# Mutating a nanobody against ribosomal protein bS20

The target is bS20, a protein of the small ribosomal subunit, here from Actinomycetes. The site is almost entirely helical, with hydrophobic side chains set among lysines and arginines.

Target sequence: MANIKSQQKRNKTNERARLRNKSVKSSLRTAVRAFREAAHAGDKEKAAELLVSTNRKLDKAASKGVIHKNQAANKKSALAQALNKL

The binder is a 117-residue nanobody, numbered sequentially rather than by an antibody scheme.

Starting design: QVQLVESGGGLVQSGDSLRLSCTASGRDFSDYSMGWYRQAPGKRRELVADIDIFGFDDYADSVKGRFTISRDNTKDTVYLQMNSLKPEDTAVYYCNAKRWLGRDSYWGKGTQVTVSS

A model of the two together, with the target as the first chain:
């Protein structure tokens, strides 16, 4: 009885976390792709705009524990360096 | 400069499982999206699965539910767990690394997977 309820609770918690993580990761993947495409095209103005929004998504993902804060900081630095080279 | 070495291929029977590994040498593995591609004789190389720098995975329809890609950034390694193998999965499997903020792309030499009836 207790094992069945504990397993059901873990399953619901796991599914909720999975959906949140999927949404956050999908948003990050889309933002990174858009930045890379703008930078590849040499569109510095668009890339700068996308840097700001991508940094916000990185910070949000870190605050939600989807990625580690050090990972967020490292990727923000890499985005800034890529923009500076345009 | 990244070198990729695949391992884990072999000859198996239909229904068996295999796990492929691809170990990267070089710097900054966590900056690369990793992928598995395959090429059967007489066919074009096709994407099987990929996993990005944040761990988001994606799969070709033909392998969904049977194959799982994963990565371990502490070992600079990407894996492909292949379950319920079919003869049509027979191919050379290649590891690919693409830098997330650049054009750098690297390929391994491939590992043969052969699935008999």
């Amino acid at each position: 009885m207790a094992n069945i309820k504990s397993q059901q609770k873990r399953n619901k918690t796991n599914e909720r976390a999975r959906l949140r993580n999927k949404s956050v990761k999908s948003s990050l993947r889309t933002a990174v792709r858009a930045f890379r495409e703008a930078a590849h095209a040499g569109d510095k103005e668009k890339a700068a705009e996308l840097l700001v929004s991508t940094n916000r998504k990185l910070d949000k993902a870190a605050s939600k524990g989807v990625i580690h804060k050090n990972q967020a900081a490292n990727k923000k630095s890499a985005l800034a360096q890529a923009l500076n080279k345009l | 400069q990244v070198q990729l070495v695949e391992s884990g291929g072999g000859l198996v029977q239909s229904g068996d499982s295999l796990r492929l590994s691809c170990t990267a040498s070089g710097r900054d593995f966590s900056d690369y999206s990793m992928g598995w591609y395959r090429q059967a004789p007489g066919k074009r190389r096709e994407l099987v699965a990929d996993i990005d720098i944040f761990g988001f995975d994606d799969y070709a329809d033909s392998v969904k539910g049977r194959f799982t890609i994963s990565r371990d950034n502490t070992k600079d390694t990407v894996y492909l767990q292949m379950n319920s193998l079919k003869p049509e999965d027979t191919a050379v499997y290649y590891c690919n690394a693409k830098r997330w903020l650049g054009r750098d792309s690297y390929w391994g030499k491939g590992t043969q997977v052969t699935v008999s009836s």

Every structure and binding verdict here is a computed prediction, untested by experiment.

The starting design, our first lead, uses all three binding loops. In CDR1, Ser30 and Asp31 meet the target's Lys75. CDR2 contributes Ile53, Phe54 and Phe56, with Phe54 against the target's Leu28, Leu58, Ile67 and Lys75. CDR3 adds Trp100, Leu101 and Arg103.

## L101V/R103S

Does L101V/R103S sacrifice predicted binding strength? Yes, strength is sacrificed. In CDR3, Leu101 rests against the target's Phe35, Ala78 and Leu79, while Arg103 hydrogen-bonds to its His40. The shorter valine touches only the target's Ala82, and serine finds no lasting partner. The binder shifts, gaining some contacts but losing others, including Asp31's salt bridge. Either mutation could be responsible.

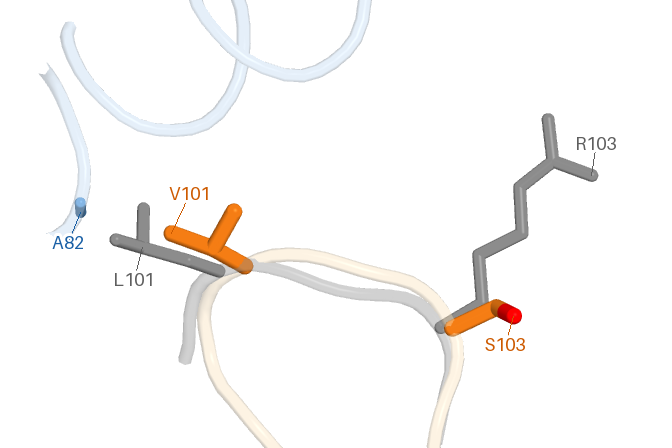
L101V/R103S near the target's Ala82, with the old binder laid onto the new pose; old side chains are gray, new ones orange and target residues blue. Throughout, dashed lines are the polar contacts of just the one model drawn; some don't hold up in repeat predictions, and the text doesn't count them.

## D58E

Would one expect D58E to bind less well than the current lead? No, comparable binding is expected. Asp58 in CDR2 only grazes the target's Arg29, whereas the longer glutamate forms salt bridges with both Arg29 and Arg33. The binder's Ser30 loses its backbone hydrogen bond, which may offset the gain. The lead keeps Asp58.

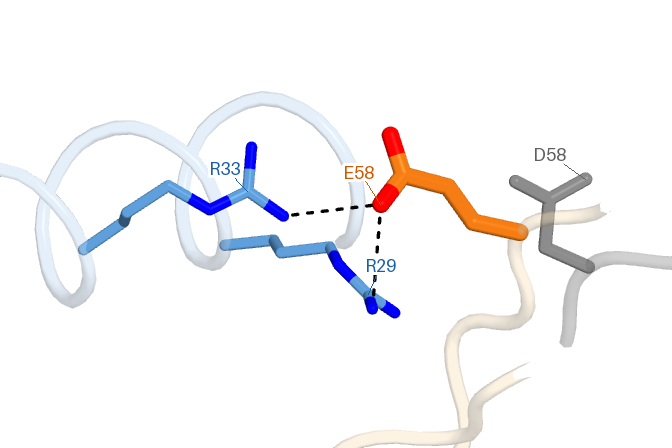
D58E with the target's Arg29 and Arg33.

## L101F

Is the nanobody predicted to be a worse binder after L101F? Yes, it is modelled to bind worse, and its position on the target becomes uncertain. Phenylalanine is still hydrophobic, but its rigid ring may fit poorly where leucine meets the target's Phe35, Ala78 and Leu79.

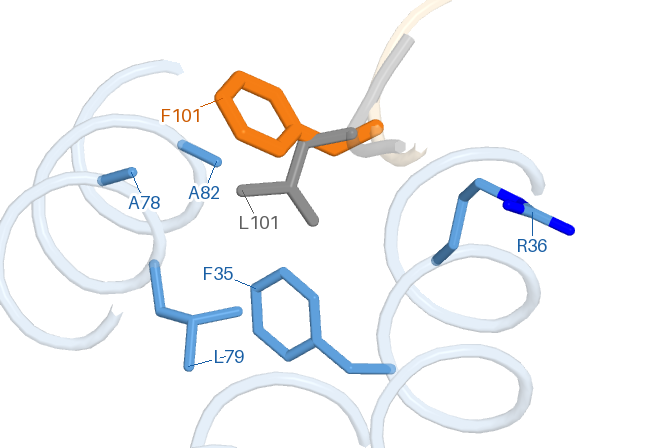
L101F laid onto the lead's pose, with target residues Phe35, Ala78 and Leu79.

## W100S

Does the W100S mutant attach better in the prediction? No, it attaches far less well. Trp100 in CDR3 lies against the target's Val32, Lys75 and Leu79, and its backbone hydrogen-bonds to Arg36. No reliable placement emerges with serine, which probably cannot replace that broad nonpolar surface.

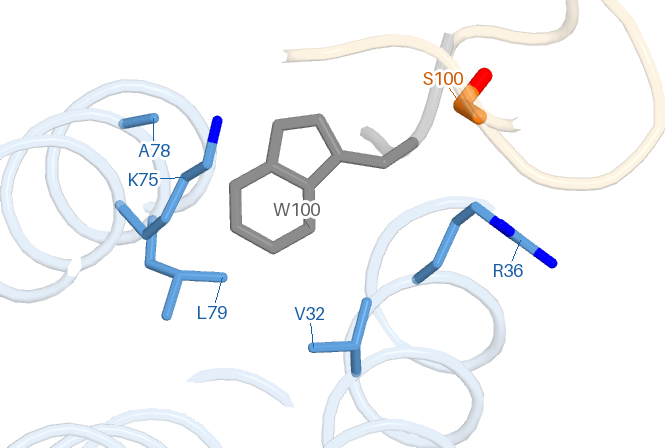
W100S laid onto the lead's pose, with target residues Val32, Lys75 and Leu79.

## W100F/L101I

Does W100F/L101I cost predicted strength? Yes, it does. Both CDR3 residues stay hydrophobic, but the ring shrinks and the leucine's branch moves nearer the backbone. The model cannot place this mutant with confidence. Shape seems to matter around the target's Leu79, though the two effects cannot be separated.

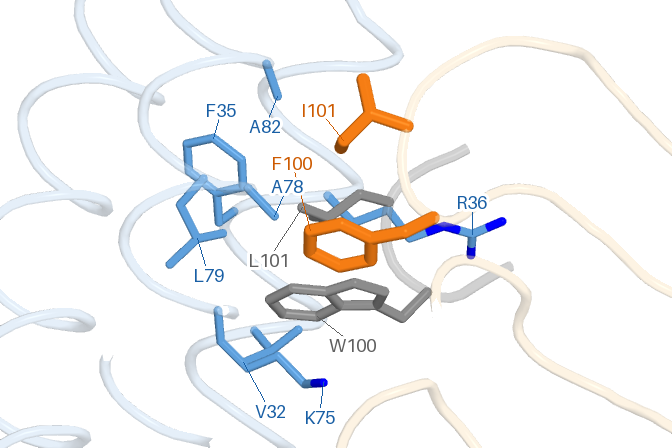
W100F/L101I with target residues Val32, Phe35, Lys75 and Leu79.

## F56K

Should we anticipate weaker binding from F56K? Yes, far weaker binding is predicted. Phe56 in CDR2 leans on the target's Lys25 and Arg29. Lysine brings a positive charge to these positive neighbours, and repulsion plausibly explains why no dependable pose is found.

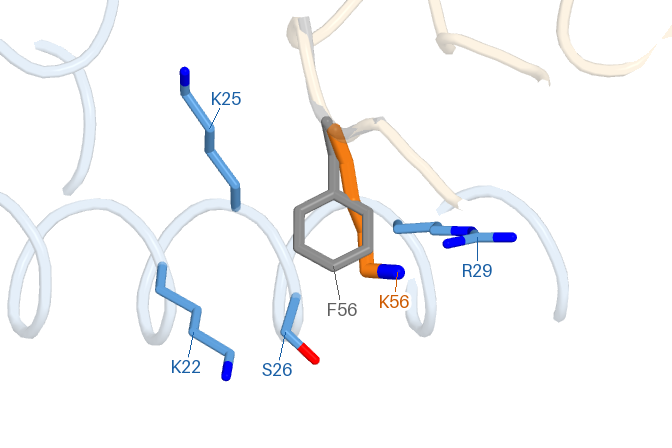
F56K laid onto the lead's pose, with target residues Lys25 and Arg29.

## S30D/I53V

Is S30D/I53V a worse binder in the model? No, it is predicted to bind better, and it becomes the current lead. Asp30 in CDR1 keeps serine's backbone hydrogen bond to the target's Lys75. Val53 in CDR2, like isoleucine, touches Lys75 and makes a backbone hydrogen bond to the target's Gln71. These unchanged contacts don't explain the gain. An acid near Lys75 may help, but neither mutation can be credited alone.

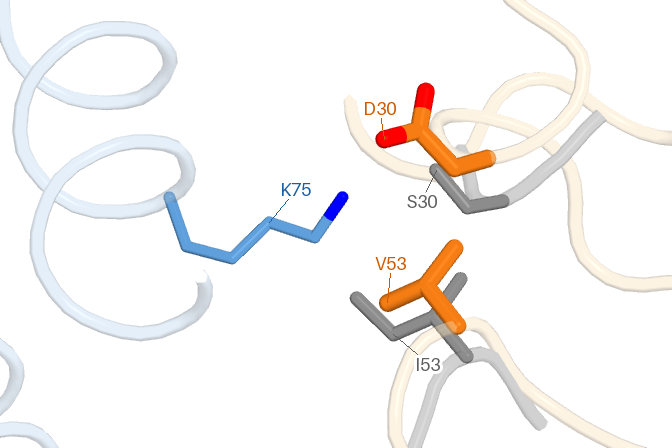
S30D/I53V with the target's Lys75.

## D52N/L101Y

Does D52N/L101Y improve predicted attachment? No, it attaches far less well, with no trustworthy pose. Asparagine removes a CDR2 charge that brushes the target's Arg29, while tyrosine puts a bulky, polar-tipped ring by its Phe35 and Leu79. The latter echoes L101F, but both mutations may contribute.

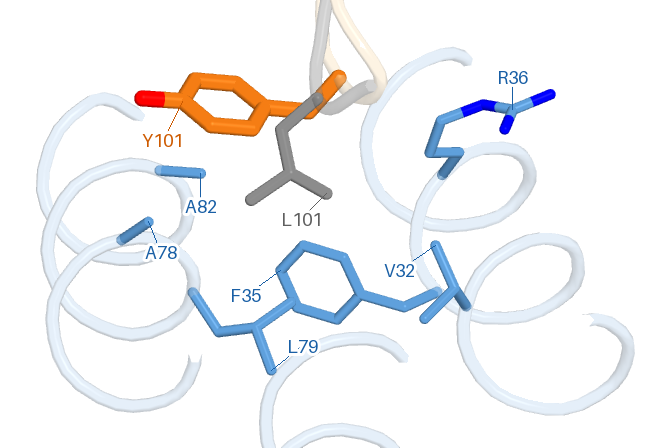
L101Y laid onto the lead's pose, with target residues Phe35, Ala78 and Leu79.

## W100E

Does W100E give up predicted strength? Yes, a great deal. In the current lead, Trp100 covers the target's Val32, Lys75, Ala78 and Leu79. With glutamate, the binding arrangement is unresolved. Despite the nearby lysine, this patch appears to need nonpolar bulk more than an opposite charge.

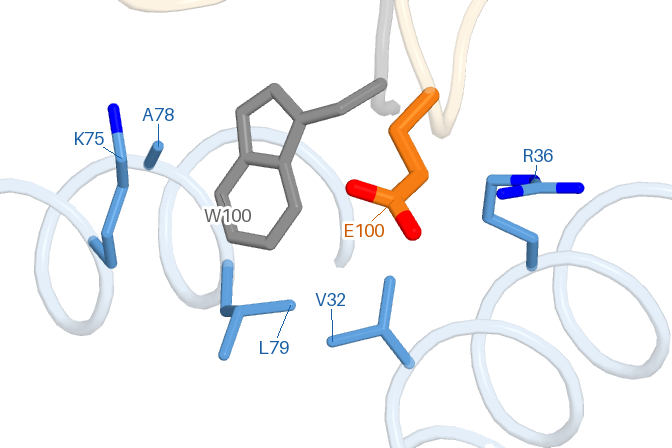
W100E laid onto the lead's pose, with target residues Val32, Lys75, Ala78 and Leu79.

## F56D

Would one expect F56D to bind less well than the current lead? No, far better binding is expected, and this mutant takes over as lead. Phenylalanine simply rests against the target's Lys25 and Arg29. Aspartate retains those contacts, adds Ser26, forms salt bridges with Lys22 and Arg29, and makes a backbone hydrogen bond to Arg29. The binder's Asp57 also gains a salt bridge and a backbone hydrogen bond to Lys22. Together with F56K, this suggests that complementary charge is what counts here.

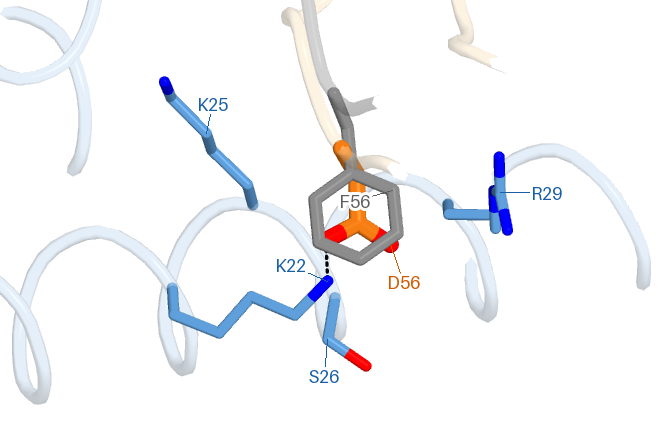
F56D with target residues Lys22, Lys25, Ser26 and Arg29.

## D30L

Is the nanobody a poorer predicted binder after D30L? Yes, far poorer, and its pose is in doubt. Asp30's hydrogen bond to the target's Lys75 is a backbone one, so that contact alone doesn't explain the drop. Serine and aspartate are both accommodated, suggesting that this spot prefers something small and polar.

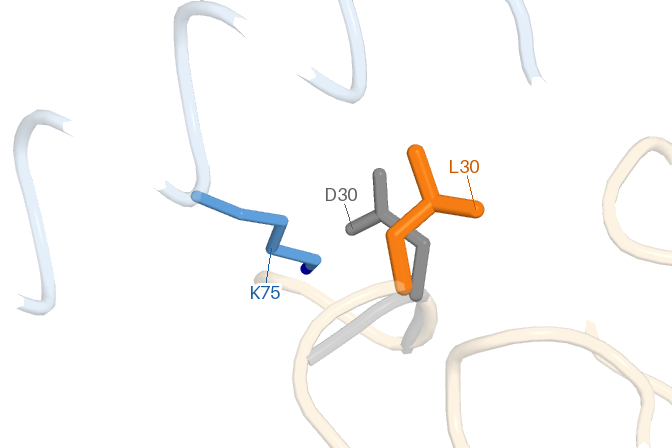
D30L laid onto the lead's pose, with the target's Lys75.

## D56S

Does the modelled binder attach better after D56S? No, it attaches far less well. Aspartate bridges the target's Lys22 and Arg29, but serine holds no consistent contact. The pose moves, and the binder's Asp52 and Asp57 lose their salt bridges too. Being small and polar is evidently insufficient here, and the charge probably steadies the surrounding network.

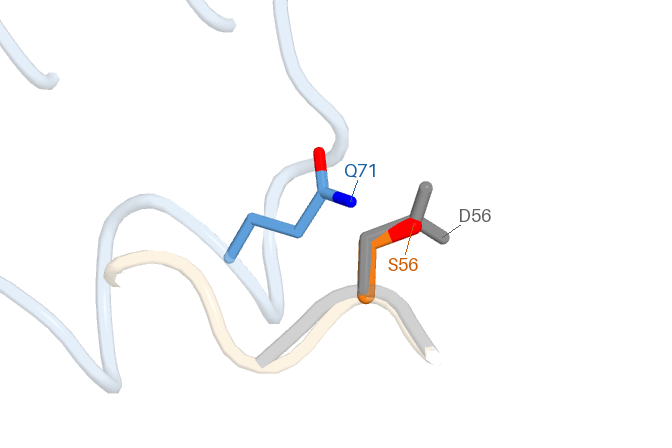
D56S with the target's Gln71, the old binder laid onto the new pose.

## I51F/D52P

Does I51F/D52P sacrifice computed strength? Yes, by a wide margin. In CDR2, Ile51 hardly reaches the target's Arg29, while Asp52 now forms a salt bridge with it. The mutant cannot be placed reliably. Proline removes the charge and constrains the backbone, and the larger phenylalanine could also distort the loop.

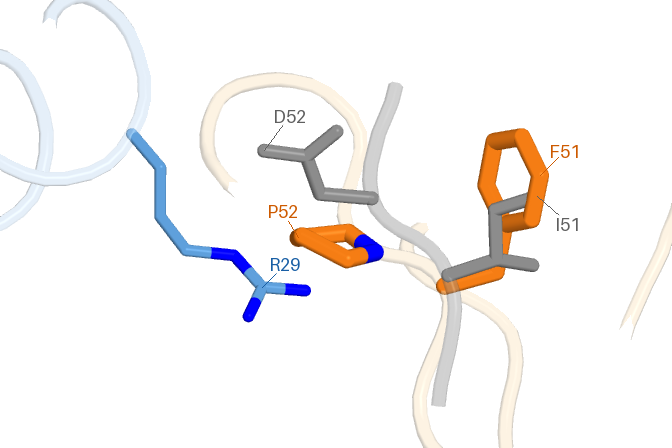
I51F/D52P laid onto the lead's pose, with the target's Arg29.

## D57S/L101V

Should we anticipate weaker binding from D57S/L101V? Yes, much weaker binding is predicted, with no convincing pose. Serine cannot form Asp57's salt bridge to the target's Lys22. Valine shortens a leucine that now touches the target's Phe35, Arg36, Ala78 and Leu79. With CDR2 and CDR3 both altered, the blame cannot be divided.

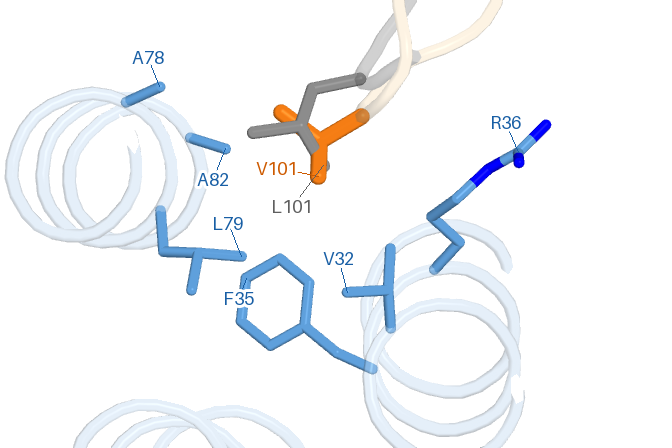
L101V with target residues Phe35, Arg36, Ala78 and Leu79.

## D52N/R103Q

Is D52N/R103Q a worse binder in the model? Yes, it is predicted to be far worse. Neutral amides replace Asp52, which pairs with the target's Arg29, and Arg103, which hydrogen-bonds to its His40. The binder's placement becomes unclear. The missing salt bridge is a plausible cause, but neither mutation is tested alone.

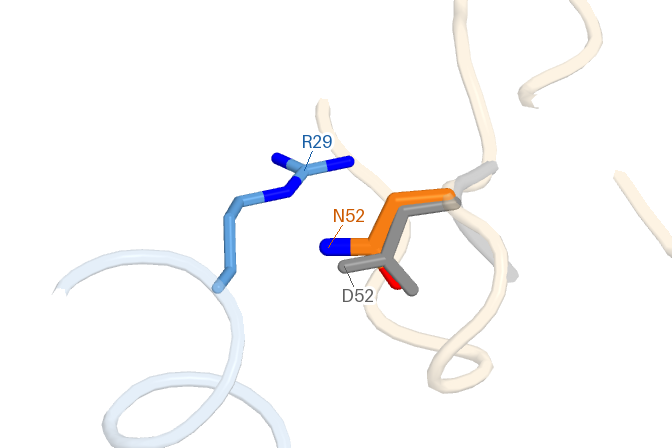
D52N laid onto the lead's pose, with the target's Arg29.

## L101P

Does L101P improve predicted attachment? No, it attaches far less well, and the model settles on no firm pose. Proline probably lacks leucine's reach toward the target's Phe35 and Leu79, and may bend CDR3 beside Trp100.

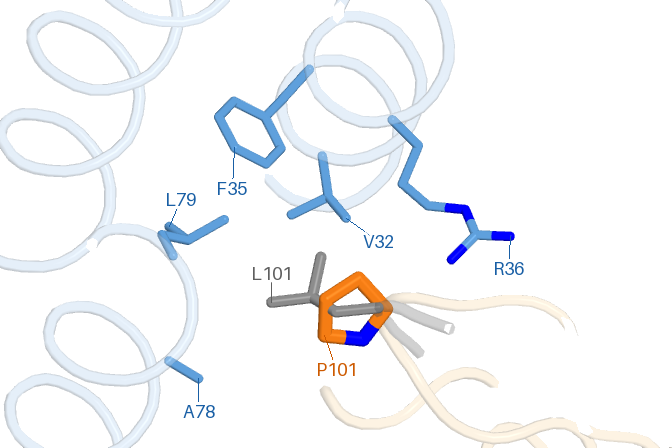
L101P laid onto the lead's pose, with target residues Phe35, Ala78 and Leu79.

## What bS20 wants from a binder

The best design carries S30D/I53V/F56D. It is predicted to bind far better than the start, though its modelled interface is only moderately confident.

Final design: QVQLVESGGGLVQSGDSLRLSCTASGRDFDDYSMGWYRQAPGKRRELVADIDVFGDDDYADSVKGRFTISRDNTKDTVYLQMNSLKPEDTAVYYCNAKRWLGRDSYWGKGTQVTVSS

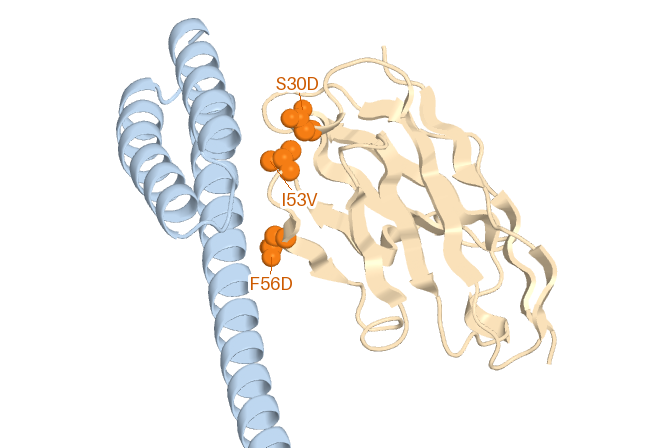
The final complex, with the target pale blue, the binder pale orange and the side chains changed by S30D/I53V/F56D as orange spheres.

The predictions favor an acidic CDR2 facing the target's Lys22 and Arg29. The binder's Asp56 is central, joined by Asp50, Asp52, Asp57 and Asp58, although lengthening Asp58 brings no clear benefit. Near the target's Lys75, they favor a small polar residue at binder position 30, beside the salt-bridging Asp31.

On the nonpolar surface, they favor keeping the binder's Trp100 and Leu101 against the target's Val32, Phe35, Ala78 and Leu79. The binder's Val53, Phe54 and Arg103 also make contacts, but their individual worth is untested.

The predictions argue against lysine or serine at binder position 56, leucine at 30, a small polar or acidic residue at 100, and phenylalanine or proline at 101. Every mutant that removes Asp52 or Asp57 also fares badly, though always with a second mutation present.